# Reading a minibinder interface on GDP-mannose pyrophosphatase

Water complicates any protein surface that mixes oily and charged groups. Covering a leucine is usually favorable, but covering the arginine beside it costs hydration that a partner must repay. This site on bacterial GDP-mannose pyrophosphatase poses just that problem, with hydrophobic strand residues lying among basic side chains, next to a polar helix and an acidic loop.

Here we compare variants of a 76-residue minibinder that meets the site with two helices and their adjoining loops. All structures and binding effects described here come from computation, and none from measurement.

Target sequence: MIKPWPIIESTKGPDMSLFRIRINRCRSPRTGREHDFYIIDFPSWVQIIPITPDDQIVMVRQYRHGCGQIFLELPGGLIDESDLSPHQTAKRELLEETGYRAENLILLTRIYPQPAVLNNKGLTYLARQVTKVAEPNLDPAEDIEVCLVELQRIPEMIRVGEINHGQTVMALSVYLLLNK

Starting binder: GLSEEEIEAIALVAEMQESYRKNADFPGNFELAFAEFEDALEYGNLTEVQKAIVRQAMVELAIENEEYDYALAALQ

Predicted complex (target, then binder):
Amino acid sequence: MIKPWPIIESTKGPDMSLFRIRINRCRSPRTGREHDFYIIDFPSWVQIIPITPDDQIVMVRQYRHGCGQIFLELPGGLIDESDLSPHQTAKRELLEETGYRAENLILLTRIYPQPAVLNNKGLTYLARQVTKVAEPNLDPAEDIEVCLVELQRIPEMIRVGEINHGQTVMALSVYLLLNK
Amino acid sequence: GLSEEEIEAIALVAEMQESYRKNADFPGNFELAFAEFEDALEYGNLTEVQKAIVRQAMVELAIENEEYDYALAALQ
Repeated sequence: MIKPWPIIESTKGPDMSLFRIRINRCRSPRTGREHDFYIIDFPSWVQIIPITPDDQIVMVRQYRHGCGQIFLELPGGLIDESDLSPHQTAKRELLEETGYRAENLILLTRIYPQPAVLNNKGLTYLARQVTKVAEPNLDPAEDIEVCLVELQRIPEMIRVGEINHGQTVMALSVYLLLNK
Repeated sequence: GLSEEEIEAIALVAEMQESYRKNADFPGNFELAFAEFEDALEYGNLTEVQKAIVRQAMVELAIENEEYDYALAALQ
């Protein structure tokens, strides 16, 4: 049976505002040897699959600095202390980024984005019958283009790589698997 | 009457309950609804009073669905 590794020492790296590196020296349960593991303490986040009455998904395009590329992805954002729940975070982020309102949304799935190095979770919500009620209200650091994508095109777009943002692909795949 | 923080938590619970009622056809509806209340407790900036309101809603949801182990877990 695989066992957790005992932490012998934990050291905090520099506070980079959005995230912090944490260094755990751990002992292997198998060999007894000590190893250093680098962990990124990063906020948990939400994303939303917002489906219009016309069976379109409200998606966004934005530049992602980590890869230096523009991705077609689901709207979403970091969970912060200003919201009473991730449910509210999801509704707020959808409205701010796209101008669409979800009257009702449900949790679709929870995942760990990269457990080898990240300690955070990603929460995906499904919102049916979303309607546009405003223009986007973006933060100064955001530059987001709203795109409506036909639901029926999603499987092919994923297959050929037109949608290749990892968390977006995961979420849409779960939706397609569960929604028959 | 009710304090502002109580009103906020009651409104949150009501909204979440309505969402799941309107999506009762979705697979795993109970488990997802229960998990969402757990997420509010974990990630929400809730006072102890607000947490109690959320936990009460979790117990009621679990009992309605005859999920008594879940109801016991929510009481802790």

Each mutant is built on the baseline, the best design so far, and judged against it. Replacements are always in the binder, and target residues are labelled as such.

## D39L

Set against the target, D39L shows a predicted gain in affinity. On helix 2, D39 forms a salt bridge with target R110 and touches target P86 and L123. Leucine gives up the charge pair, stays against all three and also reaches target L107, suggesting that this spot rewards nonpolar packing. D39L enters the baseline.

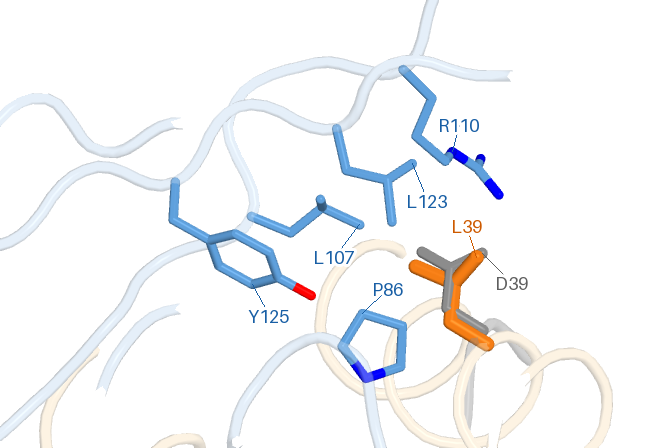
D39L, with the old side chain in gray, the new one in orange, and target P86, L107, R110 and L123 in blue. In every panel, a dashed line is a polar contact in that particular model; a bond that most other predictions lack is treated as absent in the text.

## L39Y

The prediction would seem to leave affinity lower with L39Y. Tyrosine hydrogen-bonds to target R110 but loses target P86, and neighboring A40 slips off target S85. The ring probably fits this space less well than leucine, which stays.

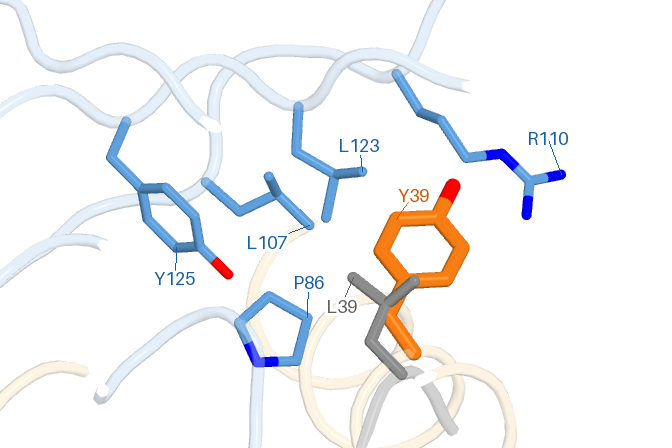
L39Y among target P86, L107, R110 and L123.

## S19L

The computed consequence of S19L is weakened binding. From helix 1, serine hydrogen-bonds to target N104 and the backbone of target L105. Leucine rests against target H87 and N104 but has no hydroxyl to make those bonds, apparently a poor exchange. S19 is kept.

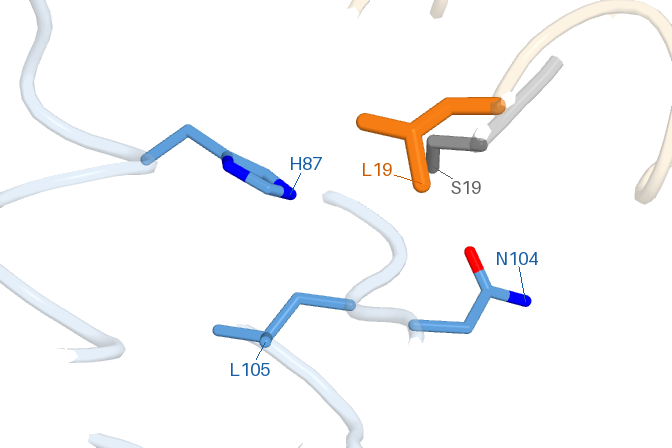
S19L beside target H87, N104 and L105.

## E15Y

With E15Y built in, the target is expected to find the binder a looser partner. E15, on helix 1, makes a salt bridge with target K91 and a hydrogen bond to target Q88. Tyrosine instead touches target H87 and bonds to the backbone of target L105, which seems not to repay the lost charge pair. Glutamate stays.

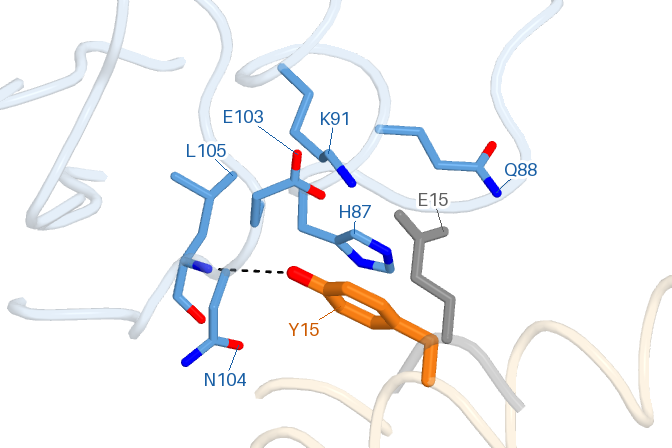
E15Y near target H87, Q88, K91 and L105.

## F26I

When it comes to F26I, modelled binding stays about where it was. In the loop between the helices, either side chain leans on target I106, so an aromatic ring appears unnecessary for that contact. The baseline keeps F26.

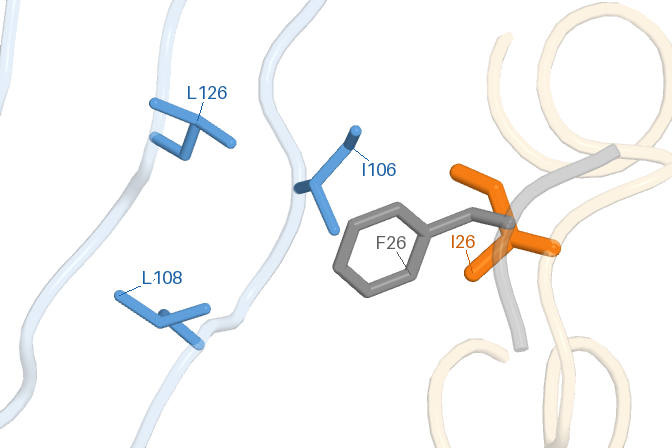
F26I with target I106, L108 and L126.

## E42W

Following E42W, predicted affinity decreases sharply from the baseline. E42 on helix 2 pairs with target K121, whereas tryptophan finds no lasting contact. Losing the salt bridge while leaving a large ring without a partner is the likely cost, and E42 remains.

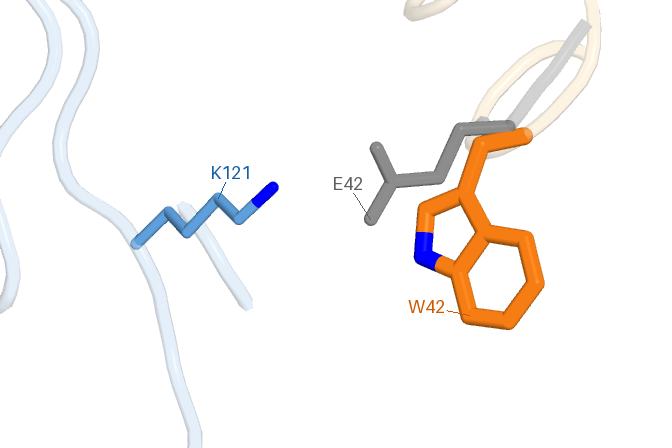
E42W and target K121.

## N23F

The N23F mutant registers a computed gain in affinity. Near the end of helix 1, asparagine touches target I106 and hydrogen-bonds to target N104 and the target L105 backbone. Phenylalanine lies against all three and extends to target L126 and R128. That broader cover plausibly outweighs bonds that water can also supply. N23F joins D39L in the baseline.

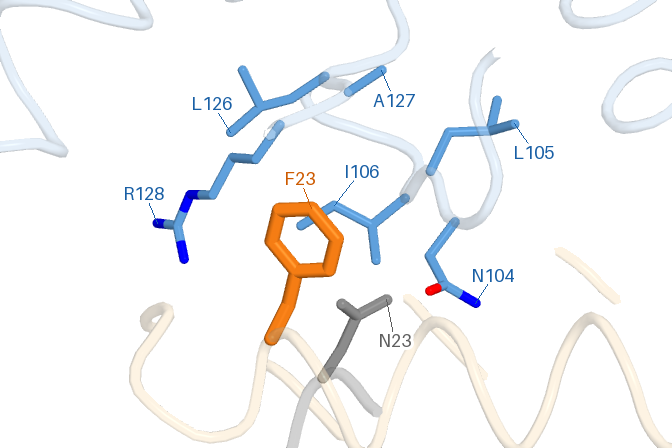
N23F among target N104, L105, I106, L126 and R128.

## F26I and E36D

It would seem that F26I and E36D together leave predicted affinity higher. In this baseline F26 touches target I106, L108, L126 and L178, of which isoleucine keeps only the first. On helix 2, the shorter D36 preserves glutamate's hydrogen bonds to target H87 and Y125, while its packing shifts from target H87 to target L107.

A shorter acid may hold those bonds with less loss of freedom. However, F26I was neutral on a different baseline and E36D has no separate test, so the credit belongs to the pair. Both are carried forward.

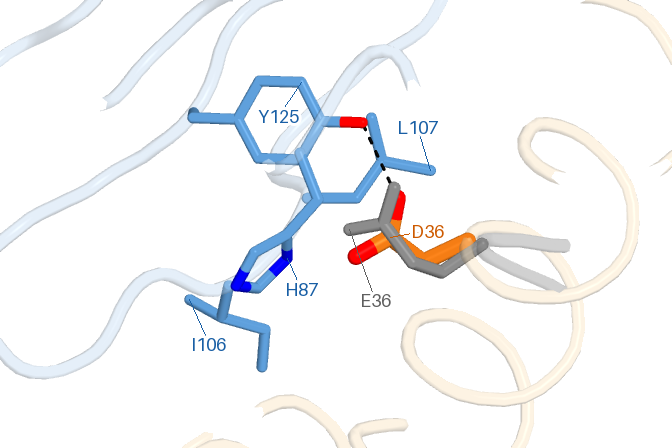
E36D with target H87, L107 and Y125.

## E15Y and S19F

The modelled consequence of E15Y with S19F is greatly weakened binding. Y15 hydrogen-bonds to target K91 but loses the salt bridge, along with the bond to target Q88. F19 spreads over target H87, E103, N104 and L105 without serine's hydrogen bonds. Neither replacement can take all the blame, though the earlier single mutants also suggest that polar contacts matter at both positions. Neither is kept.

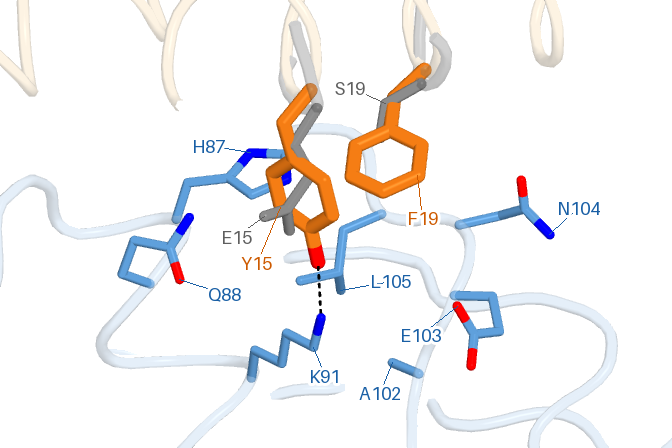
E15Y and S19F near target H87, Q88, K91, N104 and L105.

## E8K

If E8K is introduced, the target is predicted to find an essentially unchanged partner. Both side chains only graze target L84 from helix 1, probably too peripheral a position for charge reversal to matter. E8 stays.

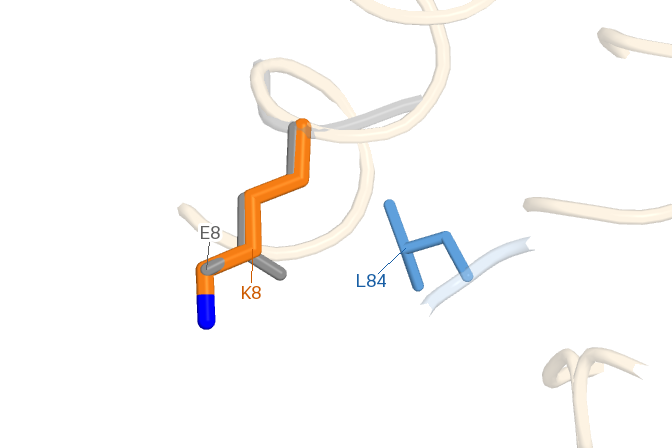
E8K and target L84.

## A40L

As for A40L, computed binding gets worse. Alanine and leucine both sit against target S85 from helix 2, but in the mutant L12 loses that same residue, and S19 and K22 lose packing against target N104. The extra bulk may nudge helix 1 out of place. Alanine is retained.

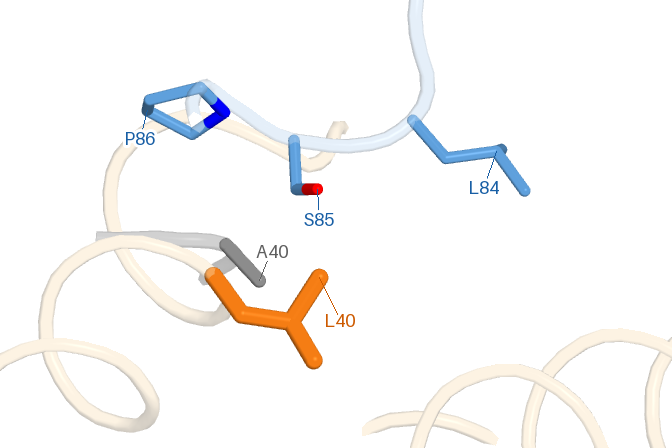
A40L beside target L84, S85 and P86.

## N45F

Relative to the baseline, predicted affinity is maintained after N45F. In the loop following helix 2, asparagine just brushes target E81, while phenylalanine contacts target D80 and E81. These acidic residues presumably offer an oily ring little reward, and N45 stays.

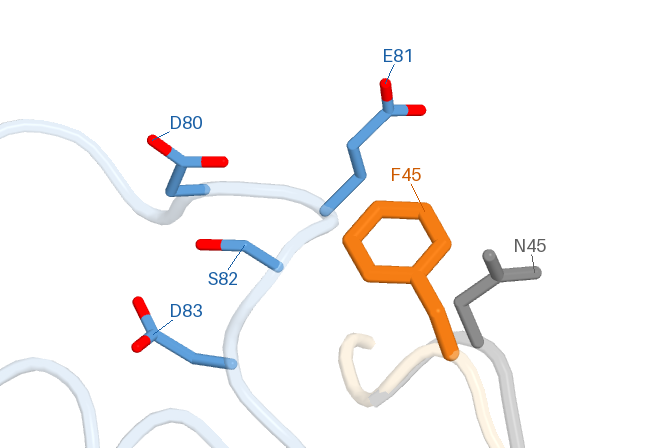
N45F alongside target D80, E81, S82 and D83.

## E15D

Mutant E15D shows no real change in computed affinity. Aspartate loses the hydrogen bond to target Q88 but preserves the salt bridge with target K91. Taken with E15Y, this suggests that charge matters more than reach here. The baseline keeps E15.

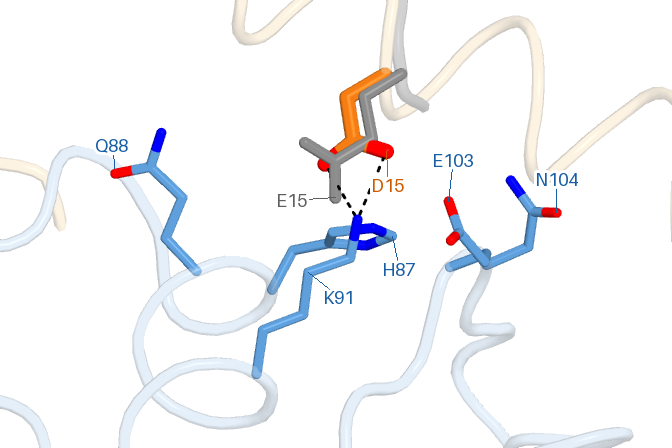
E15D near target H87, Q88 and K91.

## A33M

A33M appears to leave modelled affinity where it was. Neither side chain makes a lasting target contact from this helix 2 position, and the contact shifts elsewhere bring no evident net benefit. It is not adopted.

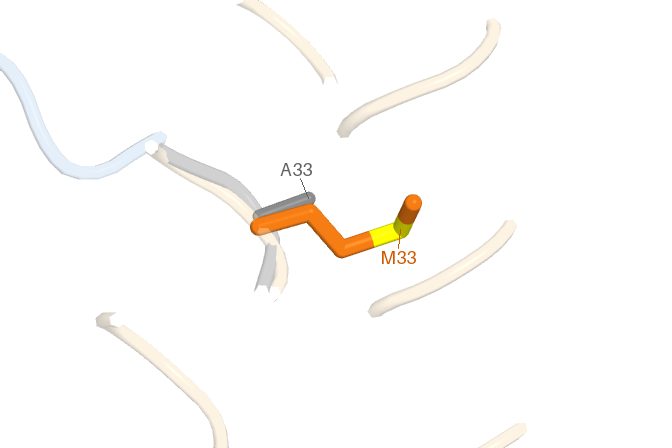
A33M, with no target residue close enough to be drawn.

## F23K and N45Y

The expected result of F23K with N45Y is much weaker binding. Lysine keeps only target I106 from the ring's broad footprint and brings a positive charge near target R128, which loses its salt bridge with binder D25. Y45 touches target D80 and E81 and forms a backbone hydrogen bond with target D83.

Since N45F is tolerated, lost packing and repulsion at position 23 are the likelier cause, though no mutant separates the two replacements. Both are set aside.

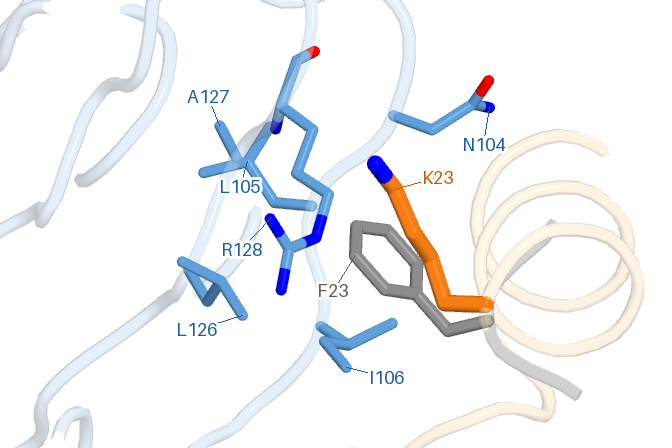
F23K among target N104, I106, L126 and R128.

## L32P

With L32P in place, the target should, by prediction, find much the same partner. Leucine on helix 2 touches target I106, while proline only skims target L107. Proline often strains helices, but new contacts from binder Y20 to target I106 and L107 may compensate. L32 stays.

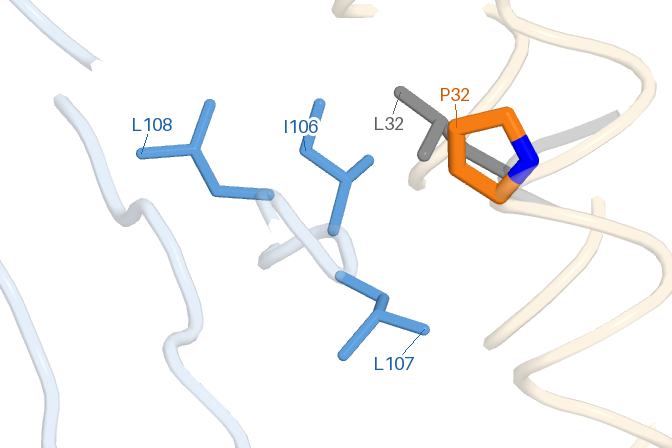
L32P near target I106, L107 and L108.

## E18H

Turning to E18H, predicted binding stays about level. Glutamate and histidine alike scarcely reach target N104 from helix 1, so there is probably little to gain or lose. The baseline is unchanged.

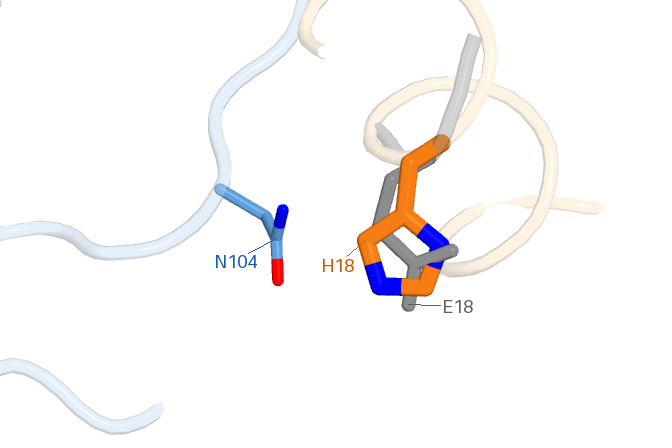
E18H and target N104.

## D39L, N23F, F26I and E36D together

The best design in the series carries these four replacements. It is predicted to bind far better than the starting binder, and its interface is modelled with confidence.

Final binder: GLSEEEIEAIALVAEMQESYRKFADIPGNFELAFADFELALEYGNLTEVQKAIVRQAMVELAIENEEYDYALAALQ

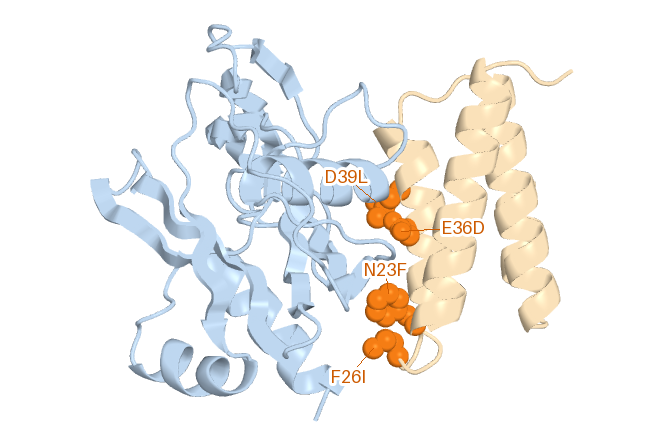
The final complex, with the target in pale blue, the binder in pale orange and side chains that differ from the start as orange spheres.

## What this target wants

The predictions favor hydrophobic side chains over the target's strands: leucine at binder position 39, against target L107 and L123, and phenylalanine at 23, across target I106 and L126. Isoleucine suffices at 26, where it is favored in combination with aspartate at 36. Binder L12, M16, Y43 and L46 add packing around the target's helix and loops, although no mutant tests them.

Around that packing, the favored designs keep matched polar groups. These are acids at binder positions 15 and 42 for target K91 and K121, a small hydrogen-bonding serine at 19 for target N104 and L105, and an acid at 36 for target H87 and Y125. Binder D25 also pairs with target R128.

The predictions argue against trading the polar contacts at 15, 19 or 42 for bulky uncharged groups, and against enlarging position 39 to tyrosine or 40 to leucine. A positive charge near target R128 is probably also best avoided. The replacements tried at binder positions 8, 18, 32, 33 and 45 make little predicted difference on their own, so these look like the places with most latitude.